# Binding a MaoC-like domain along a strand edge

An exposed β-strand offers backbone groups that a binder can hydrogen-bond only if its own chain lines up with them. At this site, on a MaoC-like domain-containing protein from Bacillales, the binder must also accommodate neighbouring helices and loops, where methionines and aromatic rings lie close to charged side chains.

Target sequence: MSQRILVTTEAIHQYADASKDMAPIHLIEDAAIKAGYKRPVAHGMYIMGLAQSLYLQEHPSHWISTFQMKFHKPLFVDTVAIFNFEYSYGSIQVTVTEDCGEVVASGTFDVIEVTL

Starting minibinder, 94 residues: MEVKVILEDQNGREETVTFPKAKSYRDLFGKILLRFSRVINSPGFDVTIKIVEEKGQIIVRIEADEEKLPLLDKKMDKGLEVLKELAKEVAAEN

Predicted starting complex, target first:
Amino acid sequence: MSQRILVTTEAIHQYADASKDMAPIHLIEDAAIKAGYKRPVAHGMYIMGLAQSLYLQEHPSHWISTFQMKFHKPLFVDTVAIFNFEYSYGSIQVTVTEDCGEVVASGTFDVIEVTL
Amino acid sequence: MEVKVILEDQNGREETVTFPKAKSYRDLFGKILLRFSRVINSPGFDVTIKIVEEKGQIIVRIEADEEKLPLLDKKMDKGLEVLKELAKEVAAEN
Repeated sequence: MSQRILVTTEAIHQYADASKDMAPIHLIEDAAIKAGYKRPVAHGMYIMGLAQSLYLQEHPSHWISTFQMKFHKPLFVDTVAIFNFEYSYGSIQVTVTEDCGEVVASGTFDVIEVTL
Repeated sequence: MEVKVILEDQNGREETVTFPKAKSYRDLFGKILLRFSRVINSPGFDVTIKIVEEKGQIIVRIEADEEKLPLLDKKMDKGLEVLKELAKEVAAEN
């Protein structure tokens, strides 16, 4: 299952405020340029939080009991991220790629179904 | 509810922060995930957050790639700081 999300400047600024992670490389063009990037880069943890949100939107009776992730490289703000979910017995594998196919982040989470 | 959060690394360092008035495991899990952006803000680290239902605990584990090992203690120090800040905030909310 695959979902395409544009990671916007507005979303990143909202995430920075909520997470209290105001590192300038995510928010300020000049700071990103000094760090060697063309533009600001997304928080890695935002990308993985978005993966959880996208999964749970499609599975409202599930909840996440274990979360593991690894960040491979940064993603530029205002770039499309592609979220690929692979399901197996009680476990979800997620791979996040750029539009060009390069892997940005990967992780796993264990889910349980909550019966109401 | 009372939840113990155990912060650990691959070198055997372990720190405990008690949250005496957490709303729920799910709420606290999400708050930890959100705030750990301040701790894990560069590639080369693995983060695992696991709820241990039978013991009323959340385990937060940081592992570092080999080339990032010299930074691991600093990440653990920051993780502990973040958890202590969050514990104060959660206590004040309830």

All structures and binding outcomes here are computed predictions, not measurements. Each mutant is compared with its parent, the best design up to that point.

## Helix 1 and the loop at position 65

Q: What happens to predicted binding with the binder replacement Asp65Trp?

A: It gets far weaker. In the parent, this loop aspartate forms a salt bridge with target Lys70. Tryptophan removes the charge and adds a large ring, and the mutant has no reliably modelled pose. Loss of the charge pair is a plausible cause. The starting design remains the parent.

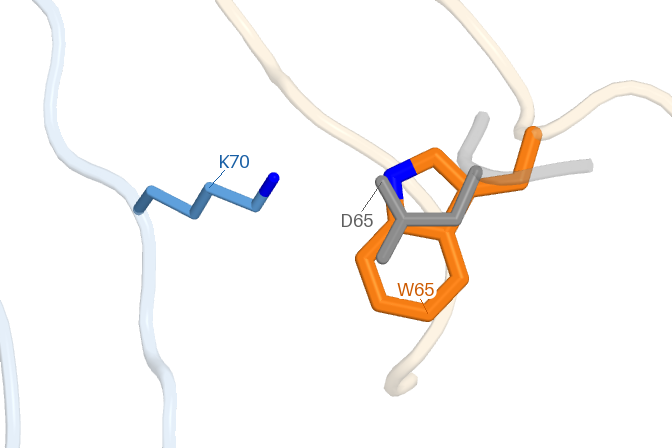
Asp65Trp beside target Lys70, with the old side chain in gray, the new one in orange and target residues in blue. Each close-up shows one of several predicted models, with close polar atoms joined by dashes; the text counts only contacts that most of the models share.

Q: What does Arg35Ser do to predicted affinity?

A: It lowers it sharply. Binder Arg35, on helix 1, rests against target Lys20, placing like charges close together. Removing that repulsion might seem helpful, yet the mutant cannot be placed with confidence. Serine's modest helix propensity may matter, but the contacts alone do not explain the loss.

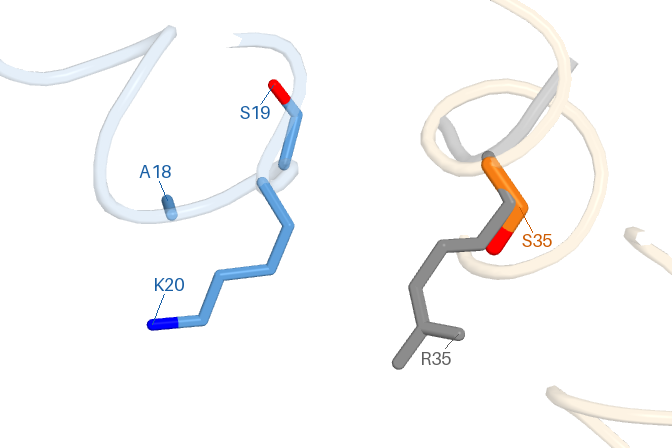
Arg35Ser with target Ala18, Ser19 and Lys20.

Q: Rank Arg26Trp plus Leu34Tyr against the parent: which is expected to bind more strongly?

A: The parent, by a wide predicted margin. On its helix 1, Arg26 lies against target Trp63, while Leu34 fits against target Tyr15, Ala18 and Ser19. With aromatic rings at both positions, no dependable pose emerges. Crowding is possible, though this pair cannot show which replacement is responsible.

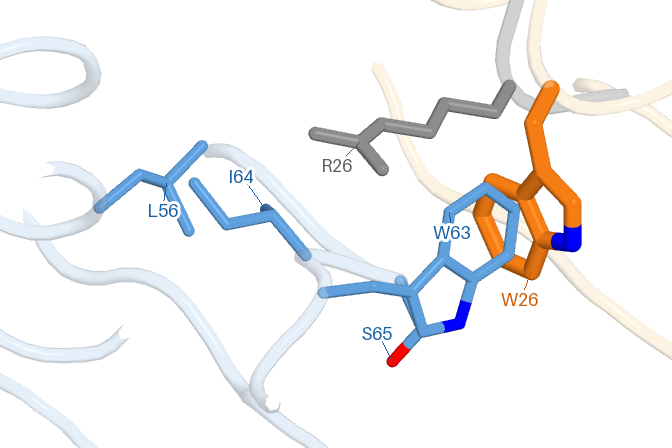
Arg26Trp, laid onto the parent's pose, with target Leu56, Trp63, Ile64 and Ser65.

Q: Does Tyr25Lys weaken predicted binding?

A: Yes, it does. Neither residue at this helix 1 position keeps a steady contact with the target, but the pose shifts. Binder Ile51 gains a backbone hydrogen bond to target Phe67, while binder Val47 and Ile49 lose theirs to target Met69 and Phe67. The salt bridge from binder Asp46 to target Lys70 also breaks. Tyrosine may therefore support the interface indirectly, through the binder's own fold.

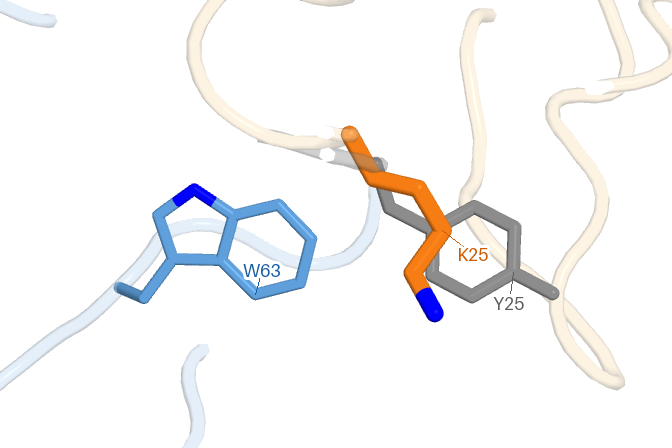
Tyr25Lys with target Trp63.

Q: How does modelled binding respond to Ser37His?

A: It becomes much weaker. Binder Ser37, on helix 1, nestles among target Tyr15, Asp21 and Met45 and hydrogen-bonds to Asp21. Histidine still touches Tyr15 and Met45 and reaches target Ser19, but loses Asp21; binder Asp46 also loses its salt bridge. The spot seems suited to a small hydroxyl, whose geometry a ring cannot reproduce.

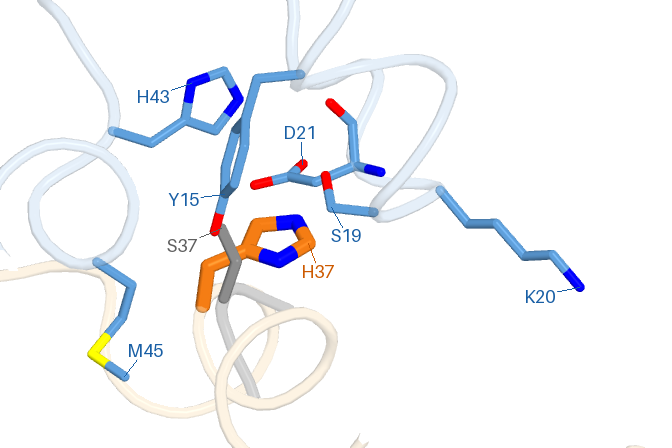
Ser37His among target Tyr15, Ser19, Asp21 and Met45.

## Strand 3 and the adjoining helix and loops

Q: What do Arg35Ala and Phe45Val together do to predicted affinity?

A: They leave it about unchanged. On helix 1, Ala35 gives up the contact with target Lys20. On strand 3, Phe45 only grazes target Met69, Lys70 and Phe71, whereas Val45 settles against target Phe71 and Lys73.

The pose shifts. Binder Ser37 gains a hydrogen bond to target Tyr15, and binder Ile49 meets target Met45 and takes over from binder Val47 in bonding to the Met69 backbone. Binder Asp46 leaves Lys70. Gains and losses may cancel, and neither replacement is kept.

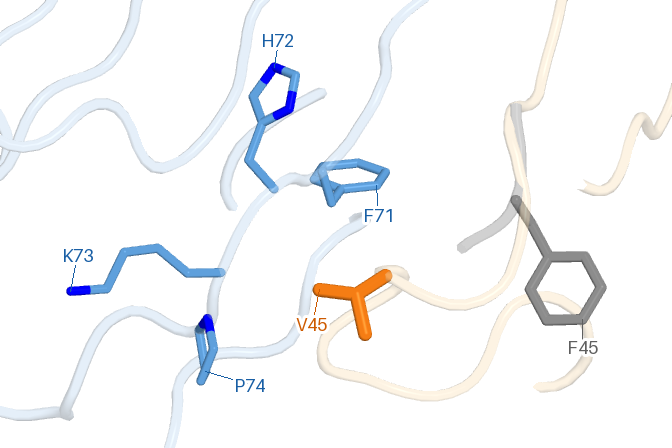
Phe45Val, with the old binder laid onto the new pose, beside target Phe71, His72, Lys73 and Pro74.

Q: Which is predicted to bind more strongly, Ile49Tyr or the parent?

A: Neither; they look equivalent. This strand 3 position keeps its backbone hydrogen bond to target Phe67, a bond that uses no side-chain atoms. Tyrosine adds contact with target Met69, but binder Asp46 loses its salt bridge to target Lys70. The parent stays.

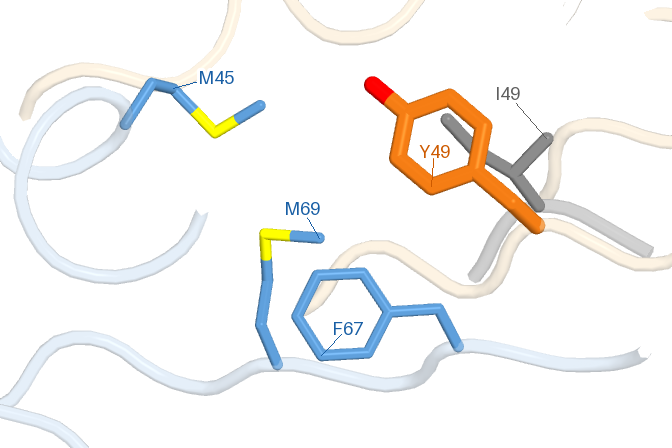
Ile49Tyr with target Met45, Phe67 and Met69.

Q: Does Leu33Asn combined with Ser37Arg weaken computed binding?

A: Yes, severely. In the parent's helix 1, Leu33 covers target Met45 and Phe67, and Ser37 bonds to target Asp21. The mutant finds no convincing pose. Asparagine would bring a polar amide to a nonpolar patch, and arginine may be too long for the serine's niche despite the nearby acid. Their effects cannot be separated here.

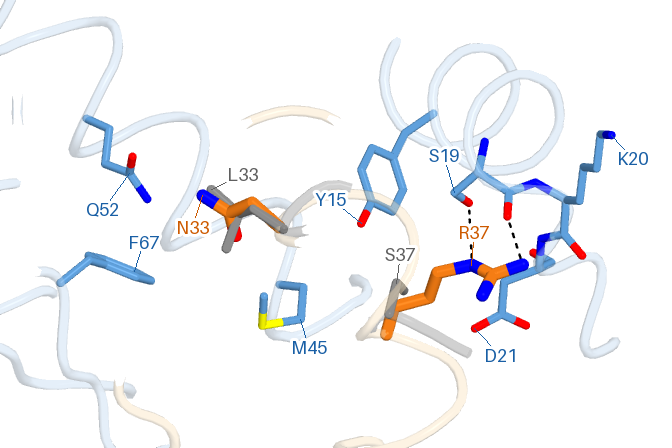
Ser37Arg and Leu33Asn with target Tyr15, Asp21, Met45, Gln52 and Phe67.

Q: What happens to predicted binding with Asp65Gln?

A: It falls steeply. Glutamine keeps this binder loop position polar but cannot form the salt bridge to target Lys70, and the pose becomes uncertain. Since a modest amide fails as tryptophan does, lost charge is a likelier explanation than bulk alone.

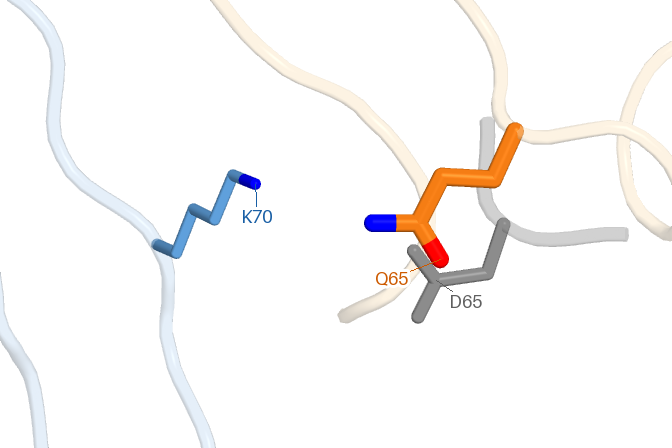
Asp65Gln beside target Lys70.

Q: What does Arg38Gln plus Pro43Thr do to modelled affinity?

A: It lowers it. On helix 1, Gln38 keeps arginine's contacts with target Lys20 and Asp21 and adds a hydrogen bond to the target Ser19 backbone. In the following loop, Thr43 loses proline's contacts with target His72, Lys73 and Pro74.

The binder shifts, and its Ser37, Lys50 and Ile51 make new interactions with target Tyr15, Gln68 and Phe67, respectively. However, it loses its Asp46 salt bridge and the backbone bonds made by its Val47 and Ile49. Disrupted strand pairing probably outweighs the gains, although neither replacement can be singled out.

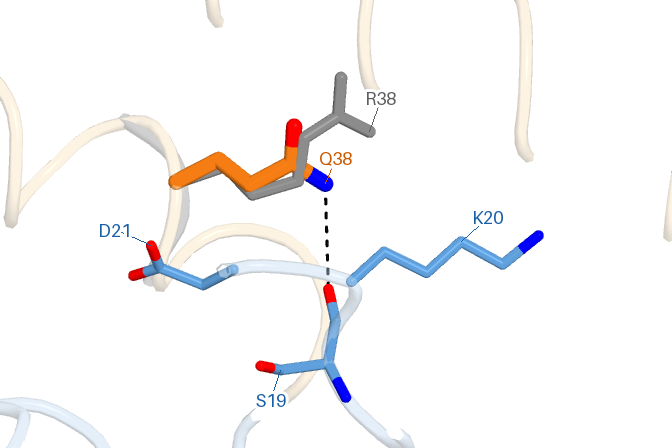
Arg38Gln with target Ser19, Lys20 and Asp21.

Q: How does Arg26Trp plus Ser37His rank against the parent?

A: The parent is predicted to bind far more strongly. These helix 1 replacements remove the arginine lying against target Trp63 and the serine bonded to target Asp21, leaving no trustworthy pose. Ser37His is already damaging alone, so this mutant says little about the tryptophan.

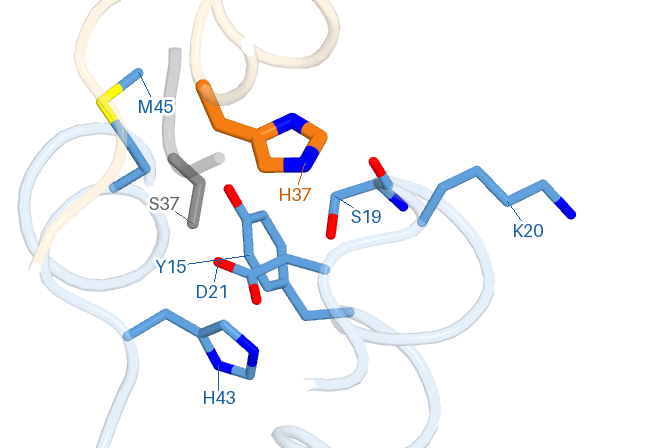
Ser37His with target Tyr15, Asp21, His43 and Met45.

## Around target Met45, Gln52 and Trp63

Q: Does Gly30Asn together with Val47Ile weaken predicted binding?

A: No, it strengthens it greatly. On helix 1, Gly30 has no lasting target contact, while Asn30 just brushes target Gln52. On strand 3, Ile47 retains the backbone bond to target Met69 and, being larger than valine, now presses against target Met45 and Met69. Binder Phe29 and Arg35 gain contacts with target Thr66 and Ser19, respectively, while binder Leu33 loses Met45.

Better nonpolar filling and a helix steadied by replacing glycine could both contribute, but neither is isolated. This mutant becomes the parent.

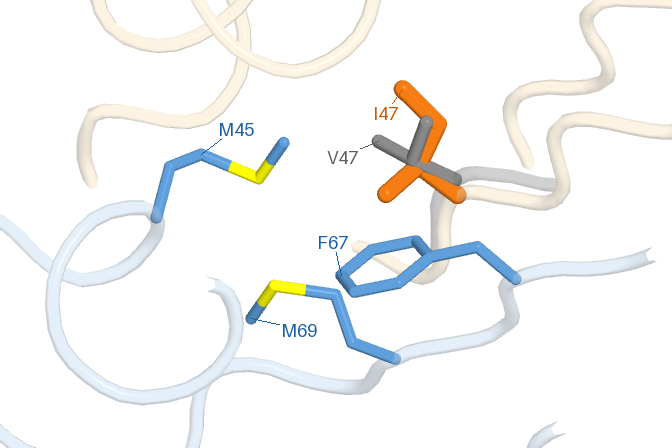
Val47Ile with target Met45, Phe67 and Met69.

Q: What happens to computed binding with Asn30Ser and Ser42Trp?

A: Very little. Helix residue Ser30 loses the light touch on target Gln52. In the binder loop, Ser42 only skims target Phe71, whereas Trp42 leans on target Tyr37. Binder Leu33 regains target Met45, but packing lapses between binder Phe29 and target Thr66, and between binder Ile47 and target Met69. Asparagine seems dispensable here, unless tryptophan compensates for it. Neither replacement is carried forward.

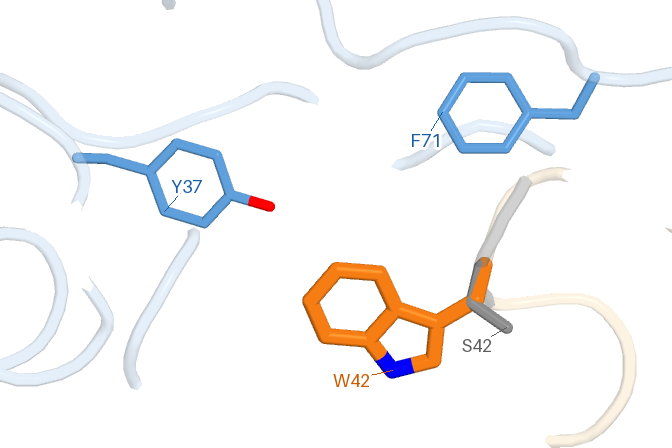
Ser42Trp with target Tyr37 and Phe71.

Q: What does Leu33Tyr do to predicted affinity?

A: It leaves it roughly where it is. Like leucine, this helix 1 tyrosine contacts target Phe67. It also lies against target Met45 and Gly49 and hydrogen-bonds to their backbones. Binder Phe29 and Arg35 lose their contacts with target Thr66 and Ser19, perhaps offsetting the gain. There appears to be room for a ring, but the parent keeps leucine.

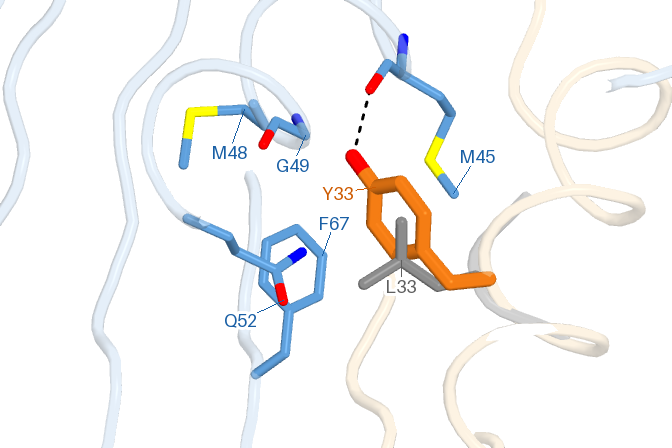
Leu33Tyr with target Met45, Met48, Gly49, Gln52 and Phe67.

Q: Rank Ser37Lys against the parent: which has the stronger modelled binding?

A: The parent, by far. Lysine could in principle pair with target Asp21, but it displaces the helix 1 serine already bonded there, and no reliable pose results. As with histidine and arginine, the likely difficulty is fitting a larger side chain beside target Tyr15 and Met45.

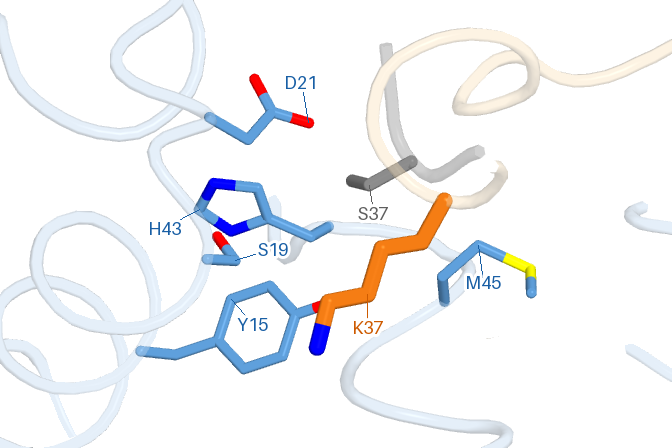
Ser37Lys among target Tyr15, Ser19, Asp21, His43 and Met45.

Q: Does Arg26Trp on its own weaken predicted binding?

A: Yes, greatly. Arg26 on helix 1 lies against target Trp63, and with tryptophan there the binder cannot be confidently positioned. Neighbouring aromatic rings need suitable geometry to stack, and a rigid indole may not fit where flexible arginine does. This replacement could thus have contributed to both earlier pairs containing it.

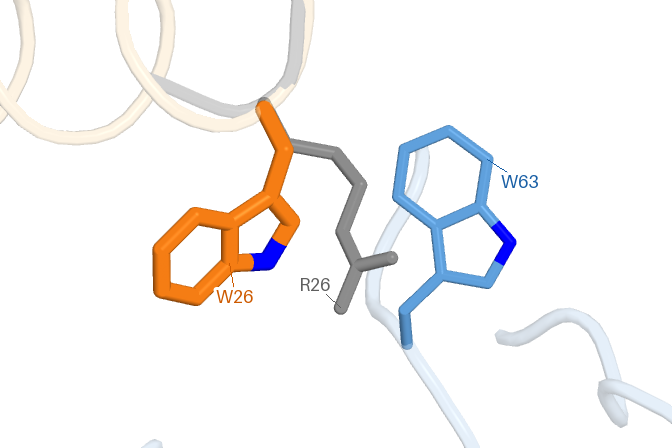
Arg26Trp, laid onto the parent's pose, beside target Trp63.

Q: What happens to predicted binding with Phe29Thr?

A: It improves. Phe29, on helix 1, touches target Ile64, Thr66 and Phe67, whereas threonine makes no persistent target contact. Binder Asn30 now hydrogen-bonds to target Gln52, and binder Leu33 regains target Met45, although binder Ile47 and Lys50 lose packing against target Met69 and Thr66. Removing the ring may let the helix seat more favorably. This mutant becomes the parent.

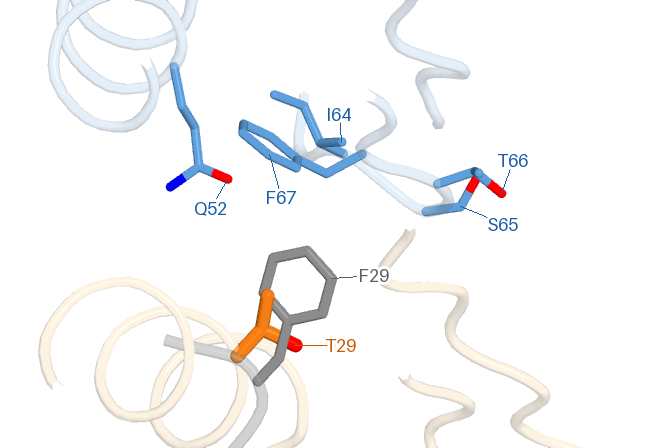
Phe29Thr with target Gln52, Ile64, Ser65, Thr66 and Phe67.

## Around target Lys70

Q: What does Asp46Met do to computed affinity?

A: It leaves it essentially unchanged. In this parent, Asp46 on strand 3 touches target Lys70 without a salt bridge. Methionine keeps that contact and adds target Gln68. Binder Thr48 gains a hydrogen bond to Gln68, and binder Pro43 meets target Lys73. Charge seems unnecessary at position 46, but the replacement offers no clear advantage and is not kept.

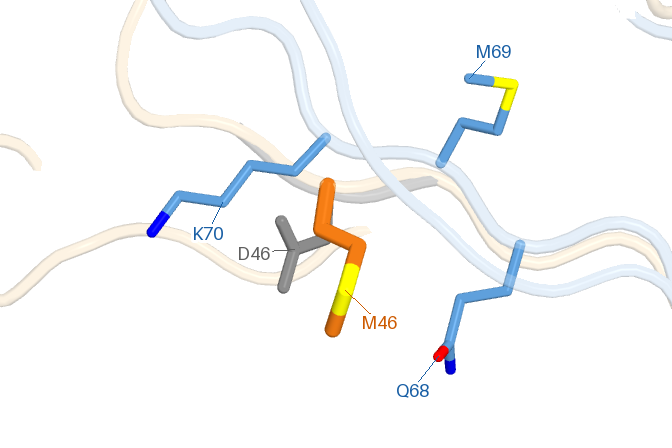
Asp46Met with target Gln68, Met69 and Lys70.

Q: Which is expected to bind more strongly, Asp65Tyr or the parent?

A: The parent is predicted to be far stronger. Its loop residue Asp65 still forms the salt bridge to target Lys70, while the tyrosine mutant has no well-defined pose. Tyrosine, glutamine and tryptophan differ in shape but all lack a negative charge, which suggests that the charge pair matters.

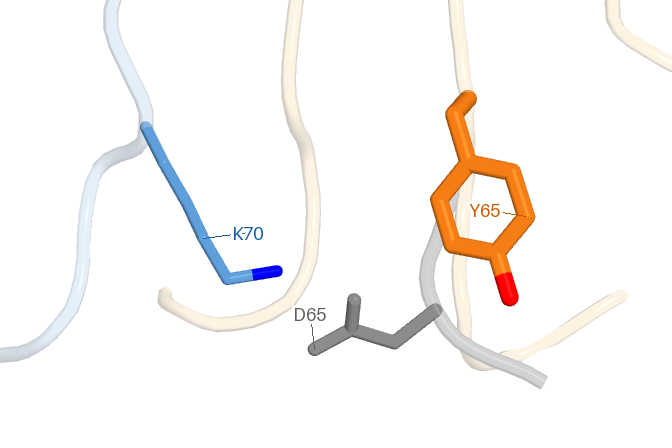
Asp65Tyr, laid onto the parent's pose, beside target Lys70.

## The whole interface

The best design carries Phe29Thr, Gly30Asn and Val47Ile. It is predicted to bind far better than the start, with a confidently modelled interface.

Its sequence: MEVKVILEDQNGREETVTFPKAKSYRDLTNKILLRFSRVINSPGFDITIKIVEEKGQIIVRIEADEEKLPLLDKKMDKGLEVLKELAKEVAAEN

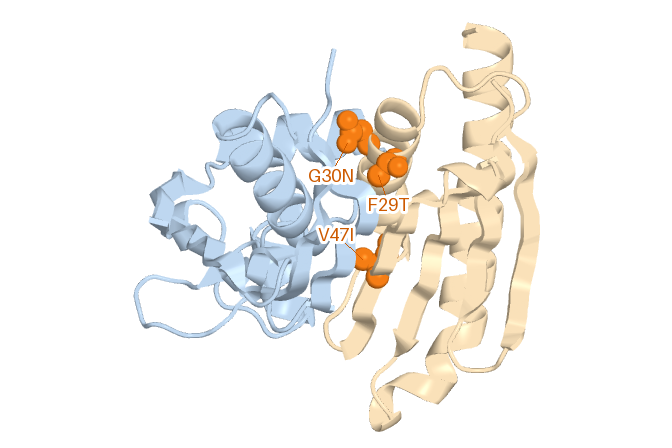
The final complex, with the target in pale blue, the binder in pale orange and side chains that differ from the start as orange spheres.

The predictions favor a binder whose strand 3 pairs with the target's backbone: binder Gly44 and Phe45 with target Phe71, Ile47 with target Met69, Ile49 with target Phe67, and Ile51 with target Ser65. Side chains along this strand have some freedom, since methionine at 46 and tyrosine at 49 are tolerated. Isoleucine at 47 is favored together with asparagine at 30, whose amide reaches target Gln52.

On helix 1, the predictions favor threonine over phenylalanine at 29, leucine or tyrosine at 33 over target Met45 and Phe67, and a small serine at 37 bonded to target Asp21. They also support keeping binder Tyr25, Arg26 and Arg35, with Leu34 retained against the target helix. In the loop, they favor aspartate at 65 facing target Lys70.

They argue against large side chains at binder position 37, neutral replacements at 65, tryptophan at 26, serine at 35 and lysine at 25. An added contact does not ensure better predicted binding, particularly when the strand pairing is disturbed along the way.